Editing an antibody against an Arthrobacter ESAT-6-like protein

The target is an ESAT-6-like protein from Arthrobacter, possibly a single domain of it: MAAAEGTFDPAICAPHGFEVHDLARRVAQCADEADGVLSQLGRLLMEQWQSPAGDAYRRTLAVHMGSLRNARDALQEASAVVTRHAMELAAVTRRGF

The starting binder is an antibody Fv: VH: QVQLQQSGAELVRAGSSVKMSCKASGYPIELGRMNWVKQRPGQGLEWIGYIEPLTDSASYNEKFKGKTTLTVDRSSSTAYMQLRSLTSEDAAVYFCARAGKDSPRSSGSVFDSWGQGTTLTVSS VL: DIQMTQTTSSLSASLGDRVTISCRASQDIKDRLNWYQQKPDGTVKLLIYYASNLESGVPSRFSGSGSGTDYSLTISNLEHEDIATYFCQQHLVKPYTFGGGTKLEIK

Structure prediction before any mutation:
Amino acid sequence: MAAAEGTFDPAICAPHGFEVHDLARRVAQCADEADGVLSQLGRLLMEQWQSPAGDAYRRTLAVHMGSLRNARDALQEASAVVTRHAMELAAVTRRGF
Amino acid sequence: QVQLQQSGAELVRAGSSVKMSCKASGYPIELGRMNWVKQRPGQGLEWIGYIEPLTDSASYNEKFKGKTTLTVDRSSSTAYMQLRSLTSEDAAVYFCARAGKDSPRSSGSVFDSWGQGTTLTVSS
Amino acid sequence: DIQMTQTTSSLSASLGDRVTISCRASQDIKDRLNWYQQKPDGTVKLLIYYASNLESGVPSRFSGSGSGTDYSLTISNLEHEDIATYFCQQHLVKPYTFGGGTKLEIK
């Protein structure tokens, strides 16, 4: 499951048959990886490259960064929902449901 | 040095609409979500939503959907918030705030620059 | 929605004191917590992001700590310029939510 030495591994984001609590943790890890990629993309905006080609490059990159932020937000929300569900299930199980 | 200059105080009649502005300088407005925050007197802060300036895509706190419209004019580096169907509950100070930090786990979510606030008073 | 609670609404301290302002989240927010300062004139600035990272240009007498649901802002060696209201804010999930604020006054 763990990423090797700073390499992003898309398979880390996929469910692997773990318990619901572990699913929430893995989804949160995908959101964290997306944040890392966003930081790297921010450093690649090439703001000194002032030309029509440079402007087009930055617009395209900014659109993708926006999409990635939206995906990161959705993953964080999903992880929070799954975590709450797992906590509710654990409470029901303790009561002998 | 990033600056967010907001439009001046507004006195507006209940039932009408108001549009306030937030002019960005010191950075390309495309490079950060522009957030809006409400502060009623003696109360805490409420997040209204943000706009992605390059794509004109907005995300709203559900509480403010239908009440607010967020827009941006990139050519003037100005973000706008329109409030409609004003009531006394809309009387507040409204801030714009840039989320421009790109650190891991903080990208797009940290309000690192704030405008000075626009006071809205609603008359009956 | 995640509720953020600052149980102390007002705090009075002396110059040179060390104060701690608490913030509690209704669920684990995984360090996605910012601290803001609002001066008496209404201006707002970022102090701390991601629970403990000091924003550039903010004096080192400010520090943030905590994890899970319990977070704190500590101000050591209080100065007159620290008279303000302090807000915590979570950014784990939308809608982003703020604590009710803690007003700090100097005796």

The site is helical and mixes charged and nonpolar side chains. At the start, VH Glu52 and VH Asp102 form salt bridges with the target's Arg69, while VH Arg33 and VL Lys94 pair with its Asp73, and VL Arg32 with its Asp32. VH Leu54 rests against the target's Ala62 and Val63, and VL Leu92 against its Gln76.

All structures and binding outcomes here are computed, and none has been measured. Numbering runs sequentially along each chain. Binder residues carry a VH or VL label, and unlabelled residues belong to the target. Each trial is made on, and compared with, the best design so far.

Trial 1. What happens on changing VL tyrosine 96 to glutamine?

Prediction: The variant is expected to be a much weaker binder. This CDR-L3 tyrosine only grazes Asp73, and with glutamine the complex cannot be modelled reliably. So light a contact does not explain the loss, though the ring may support the surrounding loops.

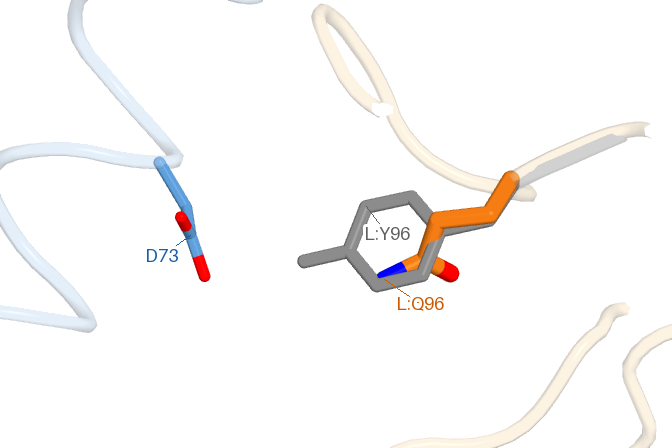
VL tyrosine 96 to glutamine, laid onto the earlier pose near Asp73, with the old side chain gray, the new one orange and target residues blue. The close-ups each come from a single predicted structure, whose polar contacts are dashed; some don't hold up in repeat predictions, and the text doesn't count them.

Trial 2. How does the design respond to changing VH glycine 108 to glutamine?

Prediction: It comes out far behind. The glycine sits in CDR-H3, just brushing Arg69, and the variant has no dependable pose. Glycine takes little room and allows unusual backbone angles, either of which could matter in this loop.

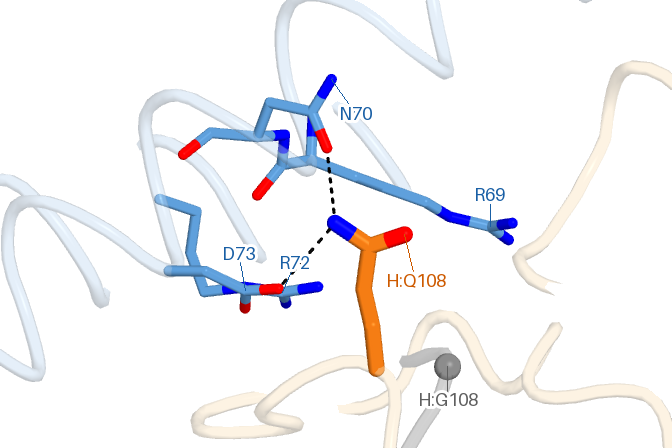
VH glycine 108 to glutamine, with Arg69, Asn70, Arg72 and Asp73.

Trial 3. What follows from changing VH leucine 54 to lysine and VL leucine 92 to lysine?

Prediction: Much weaker binding is expected. The first leucine, in CDR-H2, covers Ala62 and Val63, and the second, in CDR-L3, lies against Gln76. The variant's placement is uncertain. Adding charge at two packing contacts may be costly, but the edits cannot be judged separately.

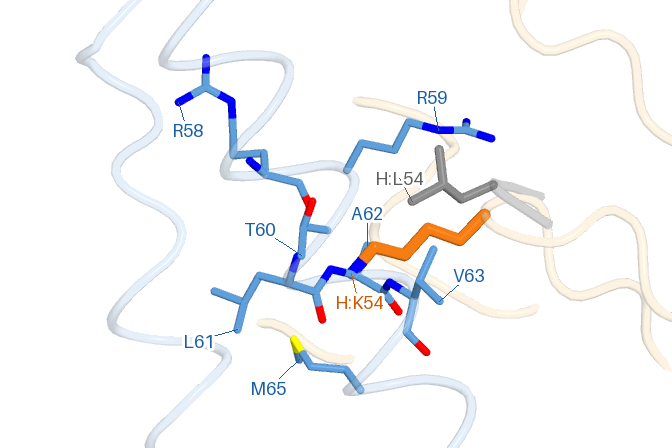
VH leucine 54 to lysine, laid onto the earlier pose beside Ala62, Val63 and their neighbours.

Trial 4. What about VH leucine 54 to glutamate, on its own?

Prediction: This design falls behind, with no trustworthy pose. Ala62 and Val63 offer leucine a nonpolar surface but give a carboxylate nothing to pair with. Together with the lysine trial, this suggests that the position prefers a hydrophobic side chain.

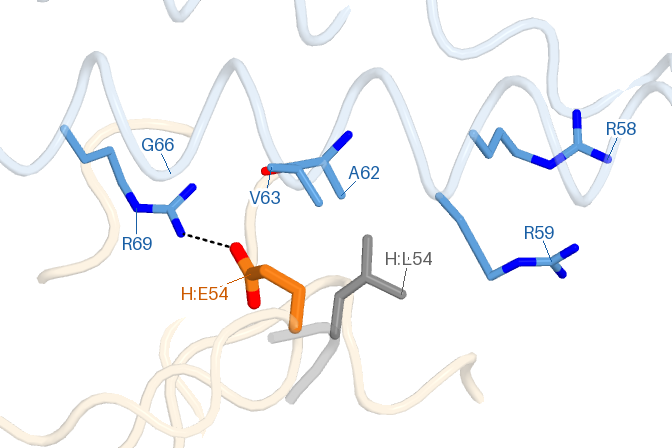
VH leucine 54 to glutamate, with Arg58, Arg59, Ala62, Val63, Gly66 and Arg69.

Trial 5. What is the effect of VH glutamate 52 to tyrosine with VH serine 109 to proline?

Prediction: The pair comes out far behind. The CDR-H2 glutamate forms a salt bridge with Arg69, while the CDR-H3 serine only skims Arg72. No reliable pose emerges for the variant. Tyrosine removes a charge and proline restricts the backbone, and either could be responsible.

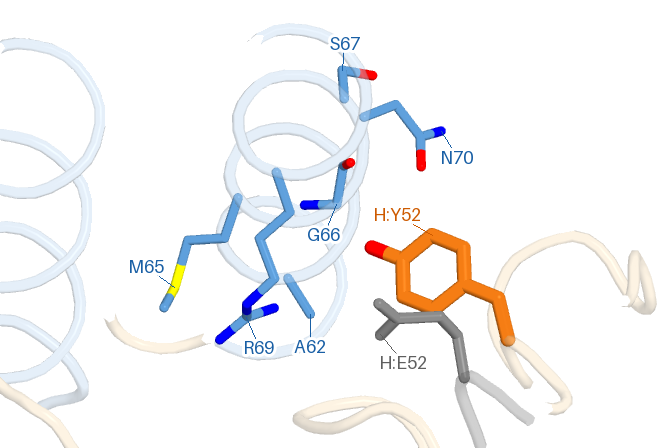
VH glutamate 52 to tyrosine, with Arg69, Asn70 and nearby residues.

Trial 6. How does VH glycine 108 to tyrosine fare?

Prediction: It is expected to be a far weaker binder. An aromatic ring can stack against arginine, but the glycine's faint contact with Arg69 gives way to an uncertain pose. As it sits in this design, the loop may have no room for the ring.

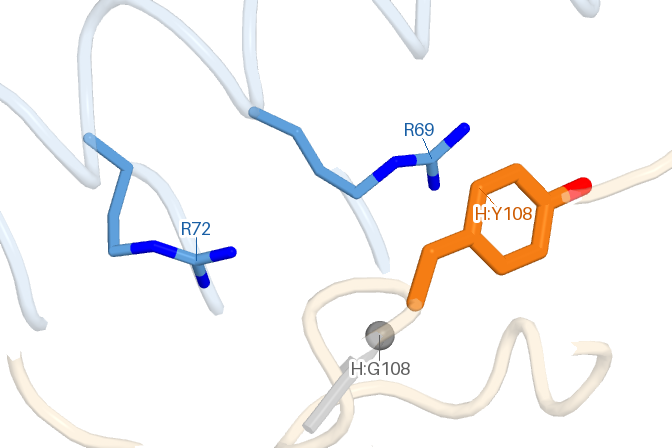
VH glycine 108 to tyrosine, with Arg69 and Arg72.

Trial 7. What comes of changing VH aspartate 102 to glycine?

Prediction: The two designs come out about level. This CDR-H3 position loses its salt bridge with Arg69 and keeps no steady target contact. VH Pro104 trades packing on Ser39 for a backbone hydrogen bond to it, VH Ser107 stops packing on Leu38, and the VL Leu92 backbone gains a hydrogen bond to Gln76. The new bonds may offset the losses. The edit is not kept.

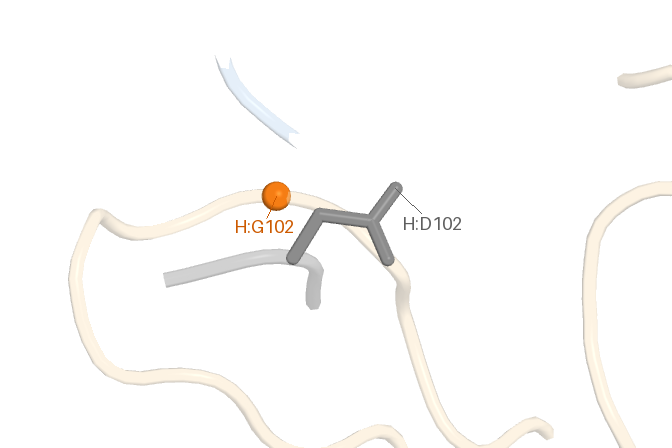
VH aspartate 102 to glycine, with the old binder laid onto the new pose and no target residue close enough to draw.

Trial 8. Where does VH glycine 108 to tryptophan leave the design?

Prediction: It lands far behind. The largest side chain replaces the smallest at the edge of Arg69, and the complex cannot be placed with confidence. Crowding in the present loop is again a plausible cause.

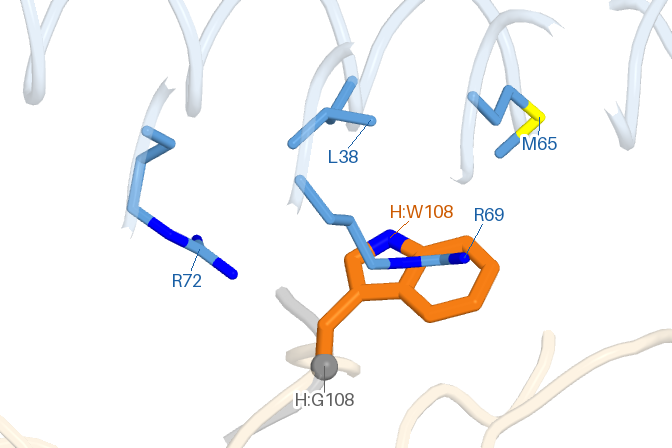
VH glycine 108 to tryptophan, laid onto the earlier pose near Leu38, Met65, Arg69 and Arg72.

Trial 9. What does VL leucine 92 to isoleucine do?

Prediction: The variant is expected to be a weaker binder. Leucine lies against Gln76, whereas the isoleucine design has no dependable pose. Both are hydrophobic and equal in size, but isoleucine branches closer to the backbone, so shape may matter here.

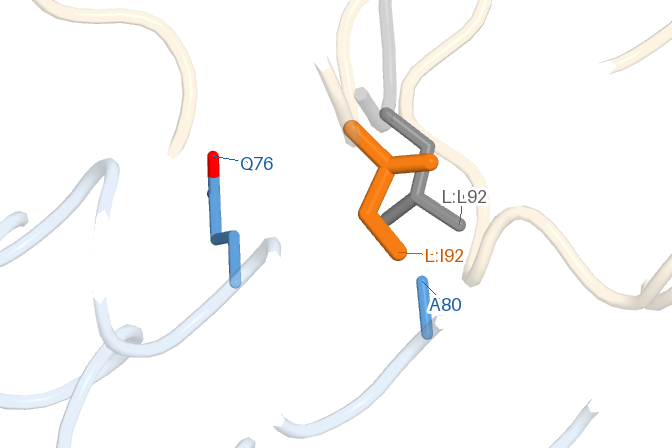
VL leucine 92 to isoleucine, with Gln76 and Ala80.

Trial 10. How about VH aspartate 102 to glutamate with VH proline 104 to leucine?

Prediction: Binding is expected to stay much the same. Despite keeping the charge, VH Glu102 loses the Arg69 salt bridge and finds no steady partner. VH Leu104 packs against Met65, where the proline met Ser39, and VH Ser107 loses its packing on Leu38. These CDR-H3 changes appear to balance, and neither edit is kept.

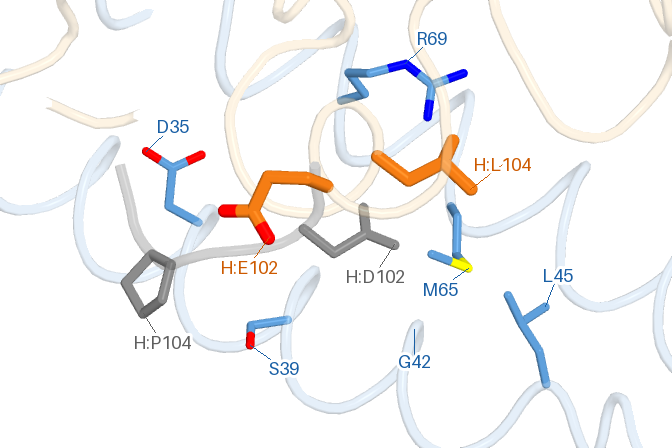
VH aspartate 102 to glutamate and VH proline 104 to leucine, with Ser39, Met65, Arg69 and their neighbours.

Trial 11. What results from VH arginine 33 to glutamate with VH arginine 105 to asparagine?

Prediction: The design comes out far behind. VH Arg33, in CDR-H1, pairs with Asp73 and packs on Arg69, despite lying near the like charges of Arg69 and Arg72. VH Arg105, in CDR-H3, only brushes Asp32 and Asp35. The variant has no reliable pose. Glutamate might suit the target's arginines yet repel Asp73, although the second edit could also contribute.

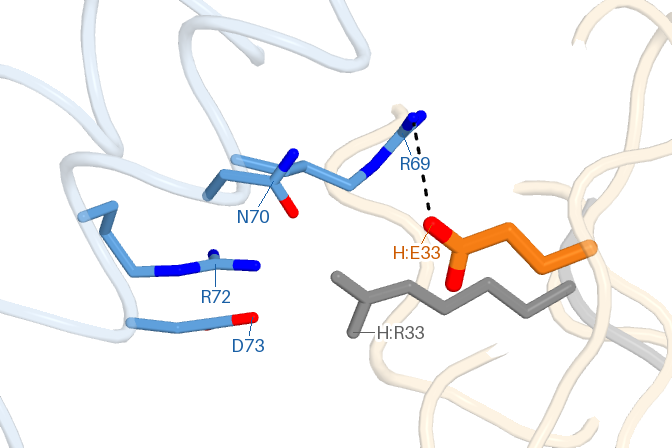
VH arginine 33 to glutamate, with Arg69, Asn70, Arg72 and Asp73.

Trial 12. What happens with VH glycine 108 to glutamate?

Prediction: Far weaker binding is expected. The glycine lies beside Arg69, a possible partner for an acid, yet the variant's pose is uncertain. Complementary charge seems insufficient to offset the cost of replacing glycine in this design.

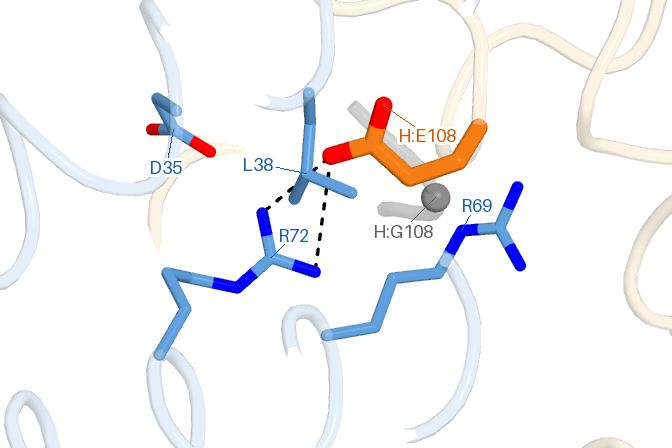
VH glycine 108 to glutamate, with Asp35, Leu38, Arg69 and Arg72.

Trial 13. What is the outcome of VL lysine 30 to isoleucine?

Prediction: The variant is expected to be a stronger binder. In CDR-L1, lysine hardly reaches Ala28, but isoleucine packs against it, a natural match for alanine's methyl group. The pose also shifts. VL Arg32 gains hydrogen bonds to Gln76 and the Ala28 backbone, and the VL His91 backbone bonds to Gln76, while VH Pro104 loses its packing on Ser39. Both the new packing and the shift may contribute. This becomes the best design so far.

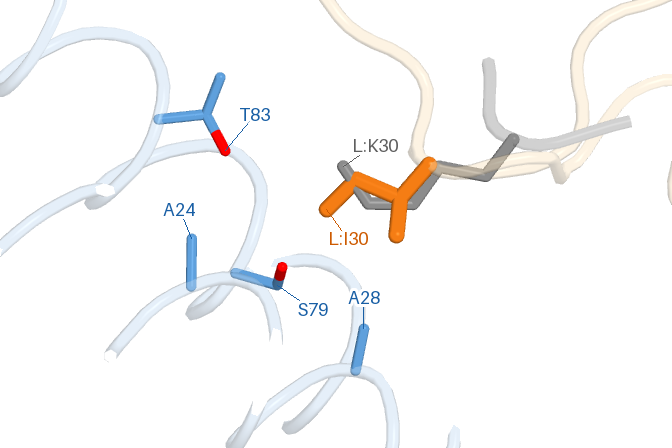
VL lysine 30 to isoleucine, with Ala24, Ala28, Ser79 and Thr83.

Trial 14. With VL Ile30 in place, what does VH glycine 108 to phenylalanine do?

Prediction: It puts the design far behind. The glycine still only grazes Arg69, and the variant cannot be placed reliably. In this setting, a nonpolar ring seems as hard to accommodate as the earlier replacements.

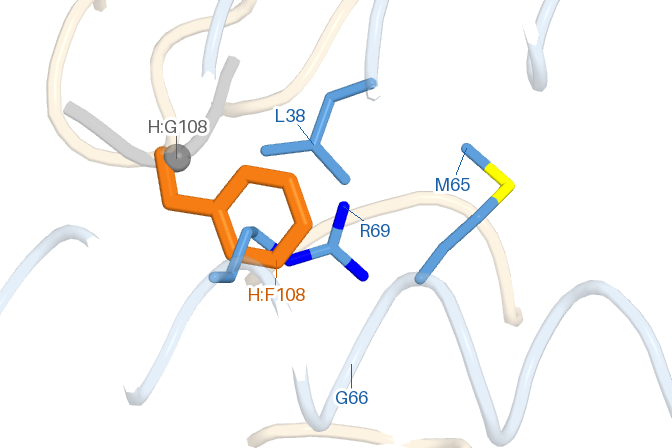
VH glycine 108 to phenylalanine, laid onto the earlier pose near Leu38, Met65, Gly66 and Arg69.

Trial 15. How does VL isoleucine 30 to phenylalanine compare?

Prediction: Phenylalanine comes out ahead. Isoleucine packs only on Ala28, while the ring also covers His21, Ala24 and Arg25. The small alanines probably leave a shallow surface that suits a broad, flat side chain. Nearby, VL Gln27 now packs on Thr83, VL Asp28 on His21 and VL Arg32 on Gln76. The edit is carried forward.

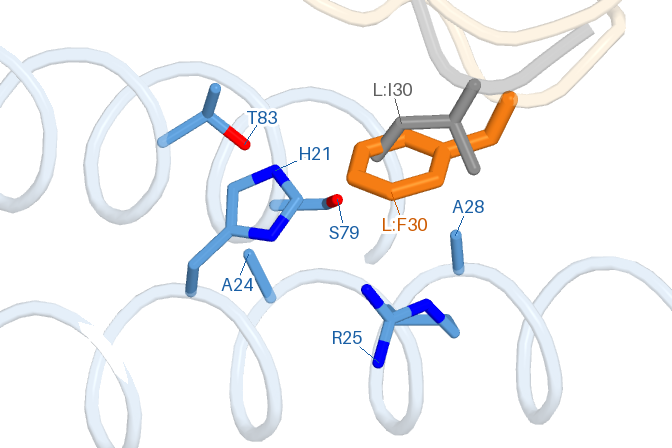
VL isoleucine 30 to phenylalanine, with His21, Ala24, Arg25, Ala28, Ser79 and Thr83.

Trial 16. What follows from VH serine 109 to aspartate?

Prediction: Little change in binding is expected. Serine lightly touches Arg72 and Asp73. Aspartate forms a salt bridge with Arg72 but also sits near the like charge of Asp73, so attraction and repulsion may cancel. The serine stays.

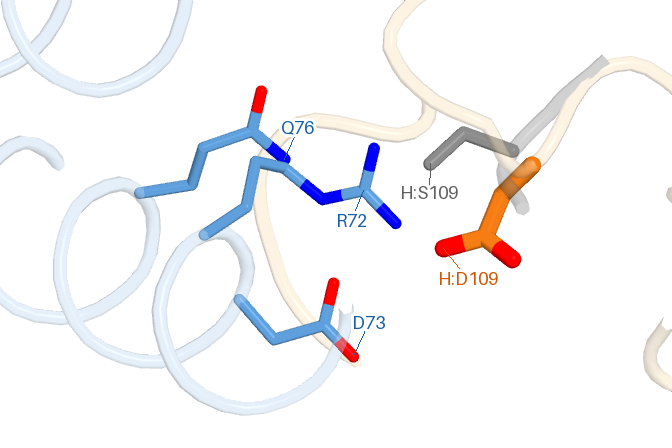
VH serine 109 to aspartate, with Arg72, Asp73 and Gln76.

Trial 17. What comes of VH serine 103 to threonine with VL valine 93 to alanine?

Prediction: This design is expected to be a stronger binder. In CDR-H3, the serine has no steady contact, and threonine just reaches Asp35 and Ser39. In CDR-L3, valine packs on Glu77 and Ala80, which alanine only brushes. Elsewhere, VH Pro104 gains a backbone-to-backbone hydrogen bond with Gly36, the VH Ser107 backbone bonds to Asp35, and VH Ser109 bonds to Arg72. VH Glu52 loses its salt bridge with Arg69. The benefit may come from CDR-H3 seating more closely, but neither edit can be credited alone. Both are kept.

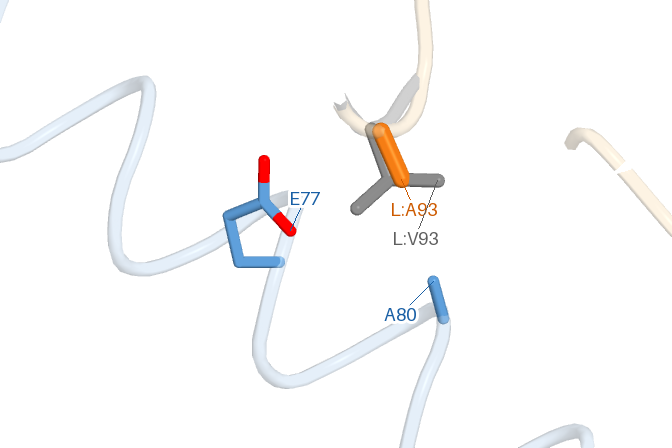
VL valine 93 to alanine, with Glu77 and Ala80.

Trial 18. What is the effect of VH aspartate 102 to valine with VH glycine 108 to phenylalanine?

Prediction: The result is roughly a tie. The aspartate's salt bridge with Arg69 and backbone hydrogen bond to Ser39 give way to valine packing on Ser39 and Met65. Where glycine grazed Arg69 and Arg72, phenylalanine packs on Met65 and Arg69, and VH Glu52 regains its salt bridge with Arg69. A ring can therefore fit here in the model, perhaps helped by the valine or by the edits kept since trial 14. Neither new edit is retained.

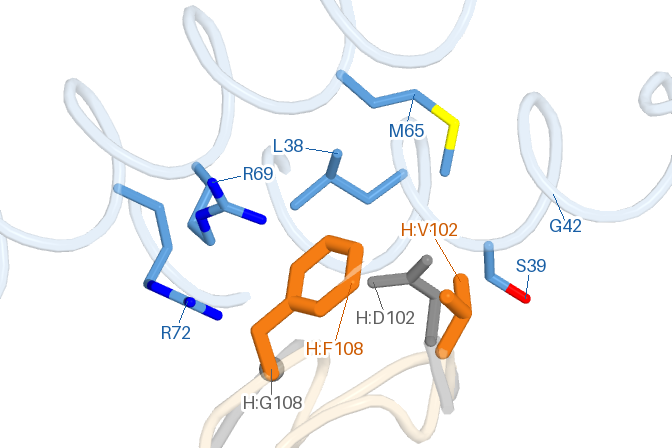
VH aspartate 102 to valine and VH glycine 108 to phenylalanine, with Ser39, Met65, Arg69, Arg72 and their neighbours.

The best design overall comes from trial 17 and carries VL lysine 30 to phenylalanine, VL valine 93 to alanine and VH serine 103 to threonine. Its interface is modelled with confidence, and it comes out far ahead of the start in the prediction.

Its sequence is: VH: QVQLQQSGAELVRAGSSVKMSCKASGYPIELGRMNWVKQRPGQGLEWIGYIEPLTDSASYNEKFKGKTTLTVDRSSSTAYMQLRSLTSEDAAVYFCARAGKDTPRSSGSVFDSWGQGTTLTVSS VL: DIQMTQTTSSLSASLGDRVTISCRASQDIFDRLNWYQQKPDGTVKLLIYYASNLESGVPSRFSGSGSGTDYSLTISNLEHEDIATYFCQQHLAKPYTFGGGTKLEIK

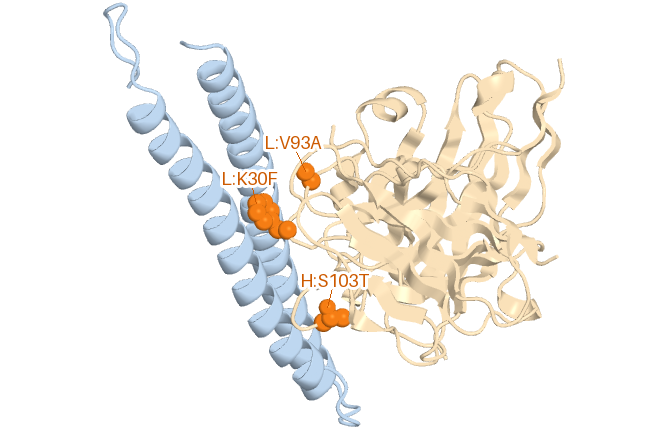
The whole final complex, with the target pale blue, the binder pale orange and the side chains that differ from the start as orange spheres.

What does this target want from a binder? The predictions favor a broad hydrophobic side chain at VL 30, covering His21, Ala24, Arg25 and Ala28. They favor keeping leucine at VH 54 against Ala62 and Val63, leucine at VL 92 against Gln76 and Ala80, and tyrosine at VL 96. In the final model, VH Arg33 pairs with Asp73, and VL Arg32 pairs with Asp32 while hydrogen bonding to Gln76. CDR-H3 adds hydrogen bonds to Asp35, Gly36, Ser39 and Arg72, mostly through its backbone, in a design that has threonine at VH 103 and alanine at VL 93.

The predictions argue against putting charge on the leucine packing sites, and against replacing VH Gly108 alone, since its only tolerated replacement comes alongside other edits. They also give little reason to chase salt bridges: the one from VH Asp102 to Arg69 proves dispensable, and a new one to Arg72, beside Asp73, brings no clear predicted gain.